Q: The target is the CdiI immunity protein domain-containing protein from Luteimonas, possibly just one domain of it.

Target sequence: MSDFPALRNFLSAYFHQDWAVEHDTPGAVVDYFVEGESALQVAQLRDEIARLLEQGLDEDELAGQVRDLGSEYDPSLDGGNYQEWLRDIEERLTA

Starting minibinder sequence: MDPELRRLIEALVEAVARGDRRAILRTSERIYYRFRAEYERDPDLRYLVLLALGAAEYGTPHHYRMFAYYARKLGIEVPEEILRR

Predicted starting complex, target first:
């Protein structure tokens, strides 16, 4: 078990190699996750994202951690970065 | 594909189909330890195993559907029971 079990589930199960076949945007994936997972799991994911962001990792370190947890989405392809993407997810989970 | 790896994947599919958490964990561990190099270089195998573990822990319809998707990519037949979970 990693230190980020909810984040690993989120990234590996929902941002797998072919995620874009079924979803138009990363935000649509987040909405789909919220629809299918328990409120407890959603809250745990939000807390784990906050914990990861608090580590003060630079972009390369953050990208490495997120890829190691199973993400195939690379936010730089849409002109963003991993820190911005994780903060966007966190905000989306709070709304 | 190595015949032992194929047999382990088939066993994993059967374990997922019957919802056998202990069999899922045991078989995933055997794939990881016996076929580490294949696991690390083949994203289809890697996501298959990660989704099996997710099915054992969280069991959402998403986990079962995507596990079946990756099993089919690897050429393994998937029992209908998985798609009805």
């Amino acid at each position: 078990m990693s230190d980020f079990p909810a984040l690993r589930n989120f990234l590996s199960a929902y941002f797998h190699q072919d995620w874009a076949v079924e979803h138009d945007t990363p935000g649509a994936v987040v909405d789909y996750f919220v629809e299918g997972e328990s409120a407890l799991q959603v809250a745990q994911l939000r807390d784990e994202i906050a914990r990861l962001l608090e580590q003060g990792l630079d972009e390369d370190e953050l990208a490495g951690q997120v890829r190691d947890l199973g993400s195939e989405y690379d936010p730089s392809l849409d002109g963003g970065n991993y820190q911005e993407w994780l903060r966007d997810i966190e905000e989306r989970l709070t709304a | 594909m190595d015949p032992e790896l194929r047999r382990l994947i088939e066993a994993l599919v059967e374990a997922v189909a019957r919802g056998d958490r202990r069999a899922i964990l045991r078989t995933s561990e055997r794939i990881y330890y016996r076929f580490r190099a294949e696991y690390e270089r083949d994203p289809d195998l890697r996501y298959l195993v990660l989704l099996a573990l997710g099915a054992a822990e969280y069991g959402t319809p998403h986990h079962y559907r995507m596990f079946a998707y990756y099993a089919r990519k690897l050429g393994i037949e998937v029992p209908e029971e998985i798609l009805r979970r």

A: All structures and binding effects here are computed rather than measured, so they may be mistaken.

Q: Round one makes Leu50→His and Arg65→Lys in the binder. Leu50 rests against target Ser12, while Arg65 forms a salt bridge with target Glu22 and a hydrogen bond to Tyr32. Is this variant predicted to bind more weakly than the parent sequence, or more strongly?

A: Far more weakly, the prediction says, and no reliable binding arrangement emerges. Histidine may be too polar for the leucine's spot, or lysine too short to reach both partners; the pair can't be separated.

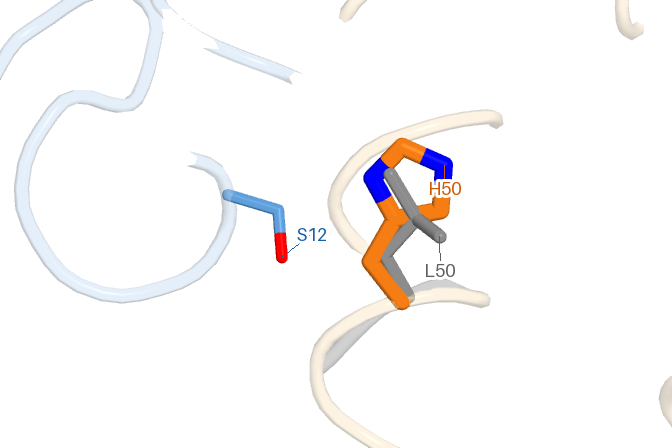
Leu50→His overlaid on the parent's pose near target Ser12, with the old side chain gray, the new one orange and target residues blue. Each close-up shows one of several predicted models, with close polar atoms joined by dashes; some don't hold up in repeat predictions, and the text doesn't count them.

Q: Next come Tyr58→Gln and Arg65→Pro. Binder Tyr58 lies against target Asn9 and Gln41, and Arg65 holds Glu22 and Tyr32. Are these expected to make a weaker binder?

A: Yes, much weaker in the prediction, with no dependable placement. Proline removes the charge and tends to break helices, while glutamine gives up a broad ring. Either could be responsible.

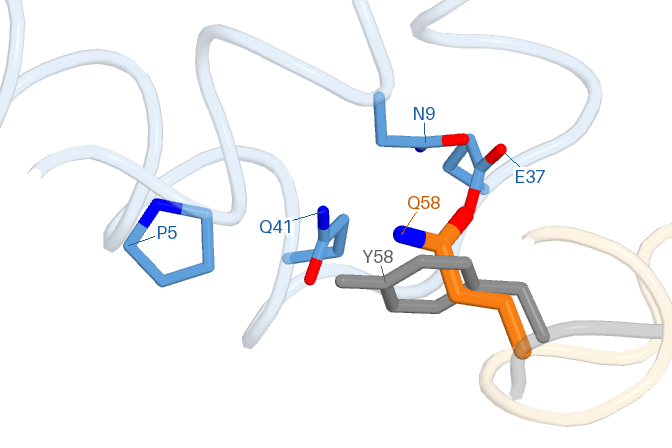
Tyr58→Gln overlaid on the parent's pose, with target Pro5, Asn9, Glu37 and Gln41.

Q: Binder Pro43 touches Gln17 in a target loop. Is Pro43→Glu predicted to be the better binder?

A: No, predicted worse, and its position on the target is uncertain. Perhaps proline's rigidity helps here, or the new negative charge sits poorly near target Glu72.

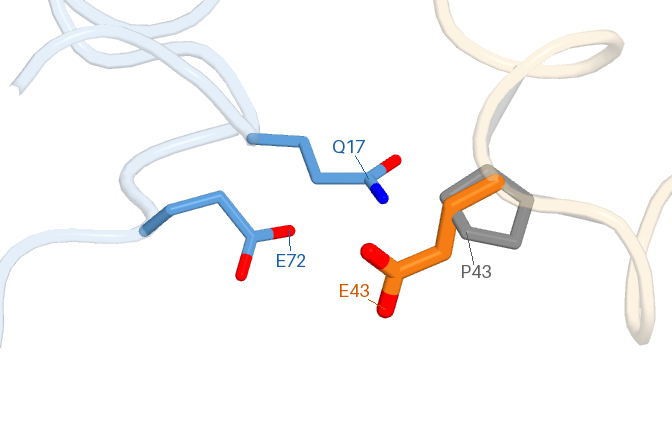
Pro43→Glu, with target Gln17 and Glu72.

Q: Now take Tyr47→His with Thr60→Lys. Binder Tyr47 contacts target Ser12, His16, Gln17 and Glu72, and hydrogen-bonds to Glu72 and the Gly70 backbone. Thr60, in a binder loop, only grazes target Tyr14, Gly36 and Glu37. Would this variant be expected to bind less well?

A: Yes, far less well by prediction, with no clear docking. Histidine probably can't span tyrosine's network of contacts, though a long lysine could also crowd the loop.

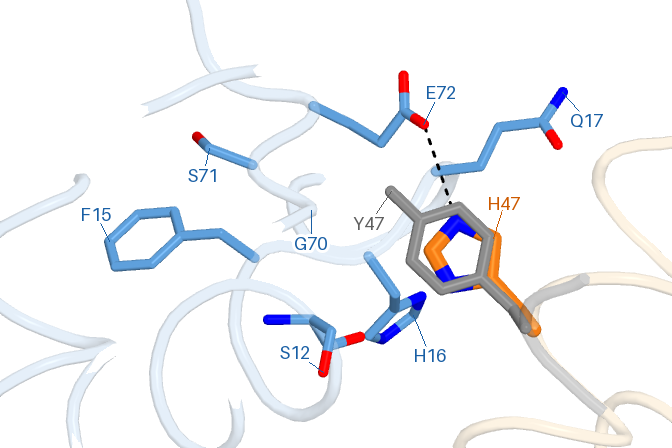
Tyr47→His, with target Ser12, Phe15, His16, Gln17, Gly70, Ser71 and Glu72.

Q: Binder Tyr69 leans on target Asp18 and hydrogen-bonds to it. Tyr69→Phe would impair predicted recognition of the target. True?

A: Not true; predicted recognition stays about steady. Phenylalanine loses the hydrogen bond but still lies against Asp18, suggesting the hydroxyl adds little. With no gain, the parent keeps Tyr69.

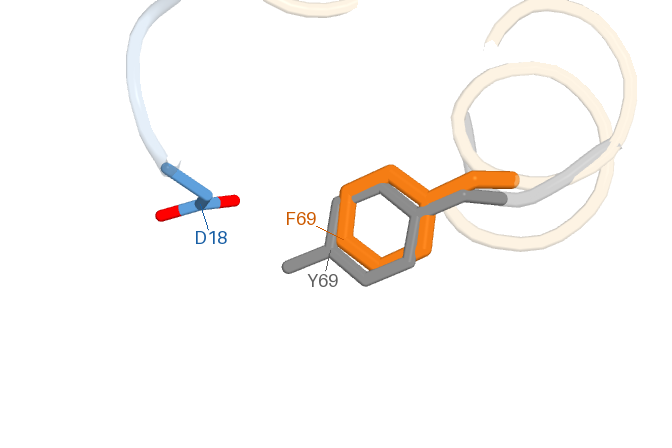
Tyr69→Phe beside target Asp18.

Q: Leu50→Phe changes the binder residue resting on target Ser12. Would predicted binding be weaker or stronger?

A: Much weaker, most likely, and the model finds no convincing fit. Phenylalanine is still hydrophobic, so shape is the likelier problem: a rigid ring may not fit against the target helix as leucine does. That could apply to the earlier histidine too.

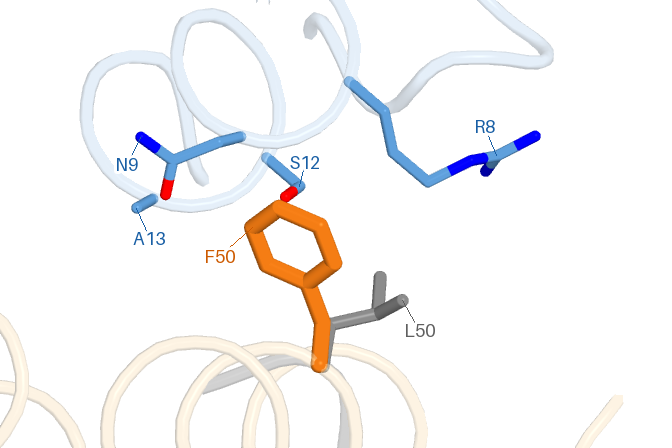
Leu50→Phe overlaid on the parent's pose, with target Arg8, Asn9, Ser12 and Ala13.

Q: Can you tell me whether Tyr58→Asn, at the binder's contact with target Asn9 and Gln41, is expected to make a weaker binder?

A: Yes, a far weaker one is predicted, without a settled pose. This mutation stands alone, so position 58 evidently matters. A small amide, like the earlier glutamine, probably can't cover the surface that a ring does.

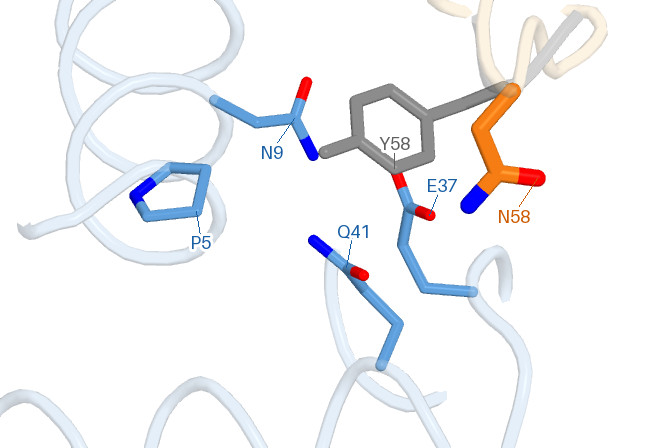
Tyr58→Asn overlaid on the parent's pose, with target Pro5, Asn9, Glu37 and Gln41.

Q: Binder Thr60 just brushes target Tyr14, Gly36 and Glu37. Is Thr60→Tyr predicted to be the better binder?

A: No, predicted far worse, with no trustworthy complex. Light contact needn't mean spare room, and this loop probably runs too close to the target for a large ring.

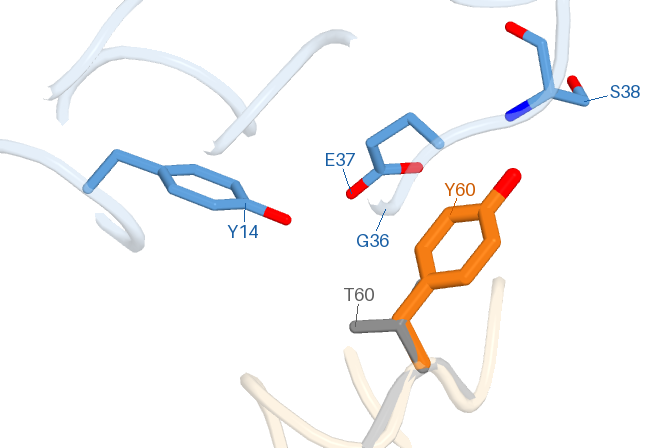
Thr60→Tyr overlaid on the parent's pose, with target Tyr14, Gly36, Glu37 and Ser38.

Q: Would Thr60→Ser, at that same light contact, be predicted to bind less well than the parent sequence?

A: No, it is expected to bind better. Binder Ser60 gains a hydrogen bond to target Glu37. Shedding the methyl group may let the hydroxyl turn toward the carboxylate, consistent with a tight space where tyrosine and lysine would struggle. The parent sequence now carries Ser60.

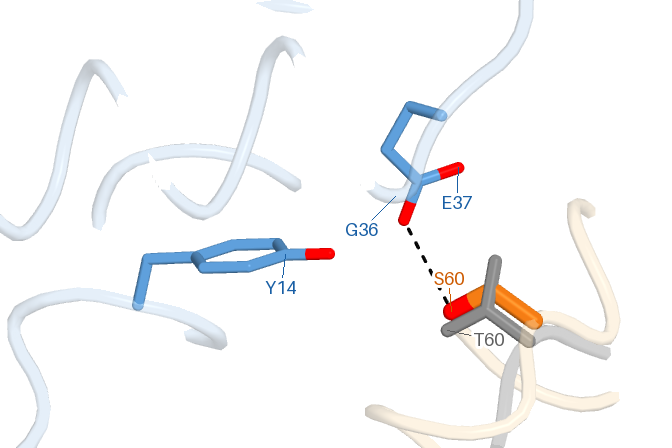
Thr60→Ser, with target Tyr14, Gly36 and Glu37.

Q: Binder Pro43 touches target Gln17. Binder His62 sits against target Ala13, Tyr14 and Tyr32, hydrogen-bonding to Tyr32 and the Ala13 backbone. Pro43→His with His62→Ile would impair modelled recognition. True?

A: True, predicted recognition is badly impaired, and the binder has no clear seat. Isoleucine can't make histidine's hydrogen bonds, but replacing Pro43 already proved costly once, so both may contribute.

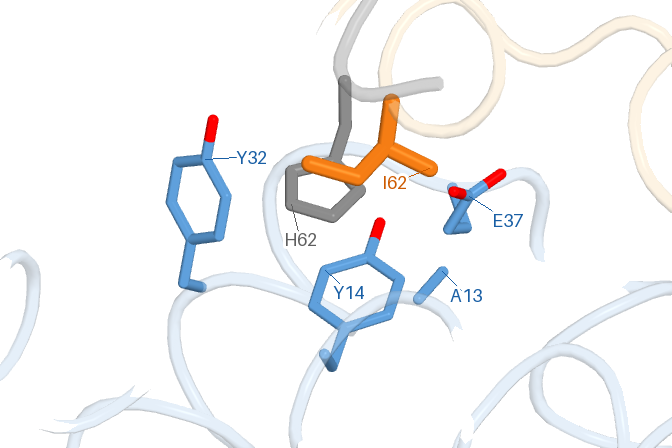
His62→Ile, with target Ala13, Tyr14, Tyr32 and Glu37.

Q: The next round pairs Leu51→Asn with Tyr69→Trp. Binder Leu51 covers target Ala13, and Tyr69 touches and hydrogen-bonds to target Asp18. Is the computed binding weaker or stronger?

A: Much weaker, the prediction suggests, with no credible docking. Asparagine is a poor partner for alanine's methyl group, and tryptophan may be too bulky where phenylalanine fits. Neither is tested alone.

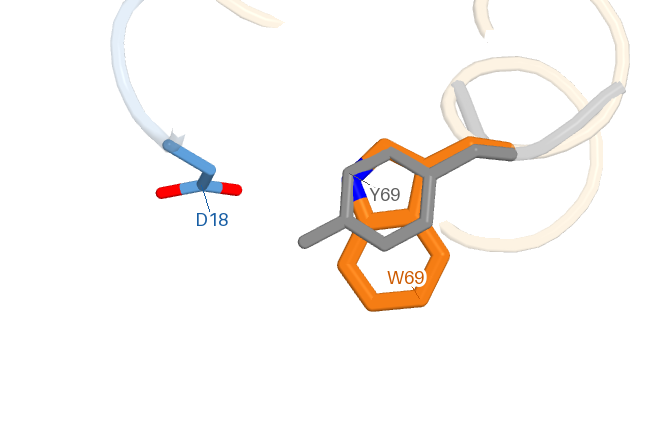
Tyr69→Trp overlaid on the parent's pose beside target Asp18.

Q: What about Tyr58→Phe with Met66→Glu? Binder Tyr58 lies on target Asn9 and Gln41, and Met66 on target His16. Is this expected to be a weaker binder?

A: Yes, far weaker as modelled, and its placement is unresolved. Glutamate is the more drastic mutation, swapping a hydrophobic contact for negative charge near target Asp18 and Glu22. Still, this round can't clear the phenylalanine.

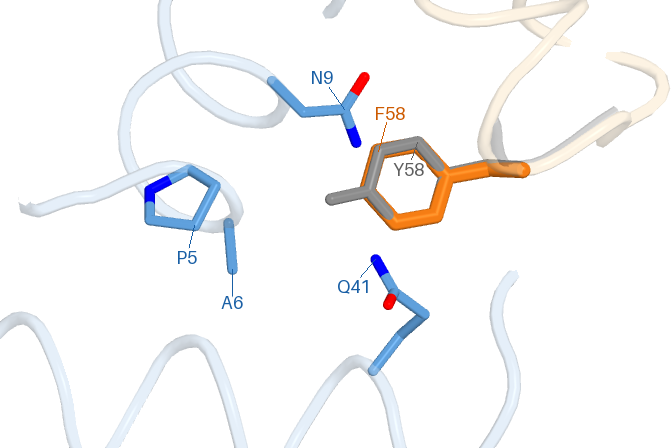
Tyr58→Phe overlaid on the parent's pose, with target Pro5, Ala6, Asn9 and Gln41.

Q: Binder Arg65 has its salt bridge to target Glu22 and hydrogen bond to Tyr32. Is Arg65→Trp predicted to be better?

A: No, predicted worse. Tryptophan only skims Glu22, and both polar links vanish. This site seems to want a long, positively charged hydrogen-bond donor, which bulk doesn't replace.

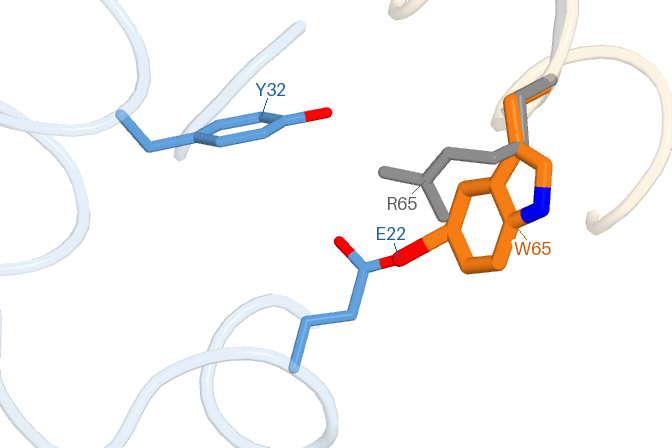
Arg65→Trp, with target Glu22 and Tyr32.

Q: Binder His63 hydrogen-bonds to target Asn9. Would His63→Asn be expected to bind less well?

A: No, it is predicted to bind far better. Asn63 keeps that bond, and contacts shift elsewhere. Binder Leu50 and Leu53 now meet target Arg8, and Tyr47 rests against Gly70, while Tyr47 leaves Gln17 and His62 loses Tyr32. The smaller side chain may let the binder settle more snugly. Asn63 joins Ser60 in the parent sequence.

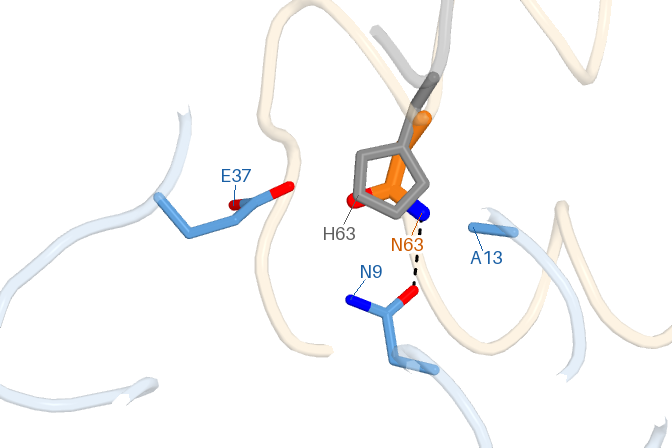
His63→Asn, with target Asn9, Ala13 and Glu37.

Q: Binder Tyr70 touches and hydrogen-bonds to target His16 and Gln17. Tyr70→Thr would impair predicted recognition. True?

A: True, severely so in the prediction, which gives no firm pose. Threonine has a hydroxyl too, but probably lacks both the reach and the flat face to engage this target loop.

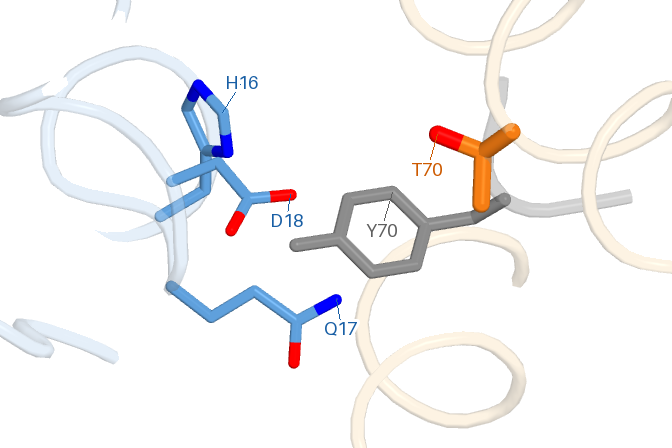
Tyr70→Thr, with target His16, Gln17 and Asp18.

Q: Binder His62 now contacts target Ala13 and Tyr14, still hydrogen-bonding to the Ala13 backbone. Is His62→Phe predicted to bind more weakly or more strongly?

A: Far more weakly, as modelled; the complex becomes uncertain. Phenylalanine keeps a ring but, like isoleucine earlier, has no side-chain donor, so the backbone hydrogen bond looks important. Extra size may hurt as well.

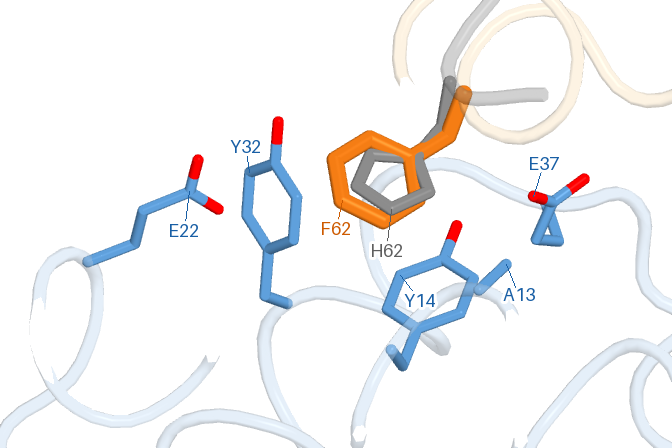
His62→Phe, with target Ala13, Tyr14, Glu22, Tyr32 and Glu37.

Q: Is Asn63→Trp, replacing the binder's hydrogen-bond partner for target Asn9, expected to make a weaker binder?

A: Yes, much weaker by prediction, with no well-defined fit. Asparagine, histidine and tryptophan fare progressively worse as they grow, which suggests a cramped site.

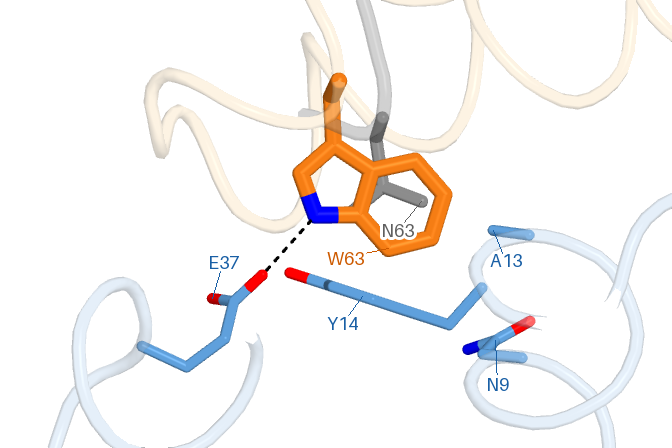
Asn63→Trp, with target Asn9, Ala13, Tyr14 and Glu37.

Q: Consider Tyr58→Phe with Met66→Trp. In the current parent, binder Tyr58 contacts target Pro5, Ala6, Asn9 and Gln41, and hydrogen-bonds to Gln44 and the Ala6 backbone. Met66 lies on target His16. Is this variant predicted to be better?

A: Yes, predicted better, and both mutations are kept. Phe58 gives up the hydrogen bonds but touches all the same residues, and Trp66 spreads across target His16 and Glu22. Binder Tyr47 regains target Gln17 and Ser60 adds a hydrogen bond to Gln41, while Tyr70 loses its bond to Gln17.

Tryptophan's broader surface may help, but neither mutation can take sole credit. The result also points toward Glu66 as the trouble in the earlier Phe58 pairing, although the parent has changed since.

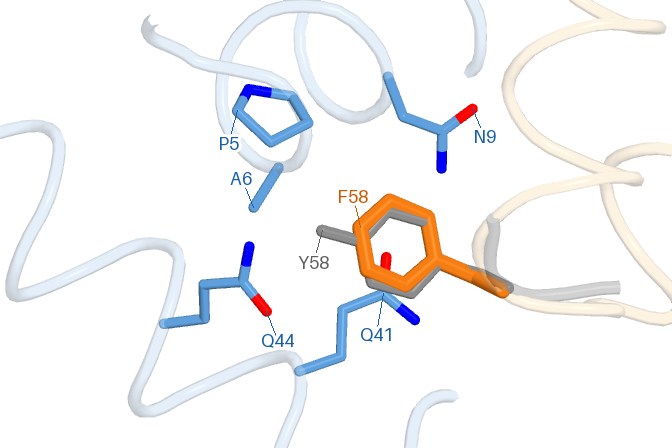
Tyr58→Phe, with target Pro5, Ala6, Asn9, Gln41 and Gln44.

Q: Which design is best overall?

A: That last variant, carrying Tyr58→Phe, Thr60→Ser, His63→Asn and Met66→Trp. It is predicted to bind far better than the starting design, with a confidently modelled interface.

Final sequence: MDPELRRLIEALVEAVARGDRRAILRTSERIYYRFRAEYERDPDLRYLVLLALGAAEFGSPHNYRWFAYYARKLGIEVPEEILRR

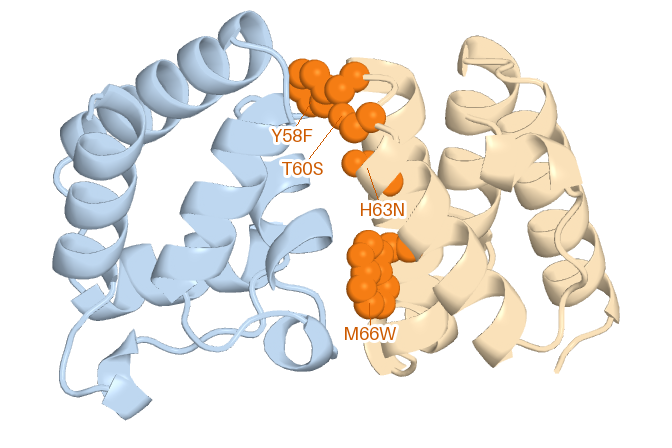
The whole final complex, with the target pale blue, the binder pale orange and side chains that differ from the start as orange spheres.

Q: What does this target want from a binder?

A: The predictions favor two helices and a connecting loop, with small polar residues where the fit seems tight. These are binder Ser60 for target Glu37 and Gln41, Asn63 for target Asn9, and His62 for the target's Ala13 backbone.

Around them, they favor an aromatic ring at binder position 58 over target Pro5, Ala6 and Asn9, leucine at 50 against Arg8 and Ser12, and Tyr70 against His16. Binder Arg65 supplies the charge for target Glu22, Pro43 is best retained, and either tyrosine or phenylalanine serves at 69. Binder Tyr47, Leu51 and Trp66 also look well suited, though those positions were only changed in pairs.

The predictions argue against large rings at binder positions 60 and 63, phenylalanine at 50 or 62, short polar side chains at 58 or 70, and losing the arginine at 65. Added negative charge at 43, and probably at 66, is also best avoided near the target's acidic residues.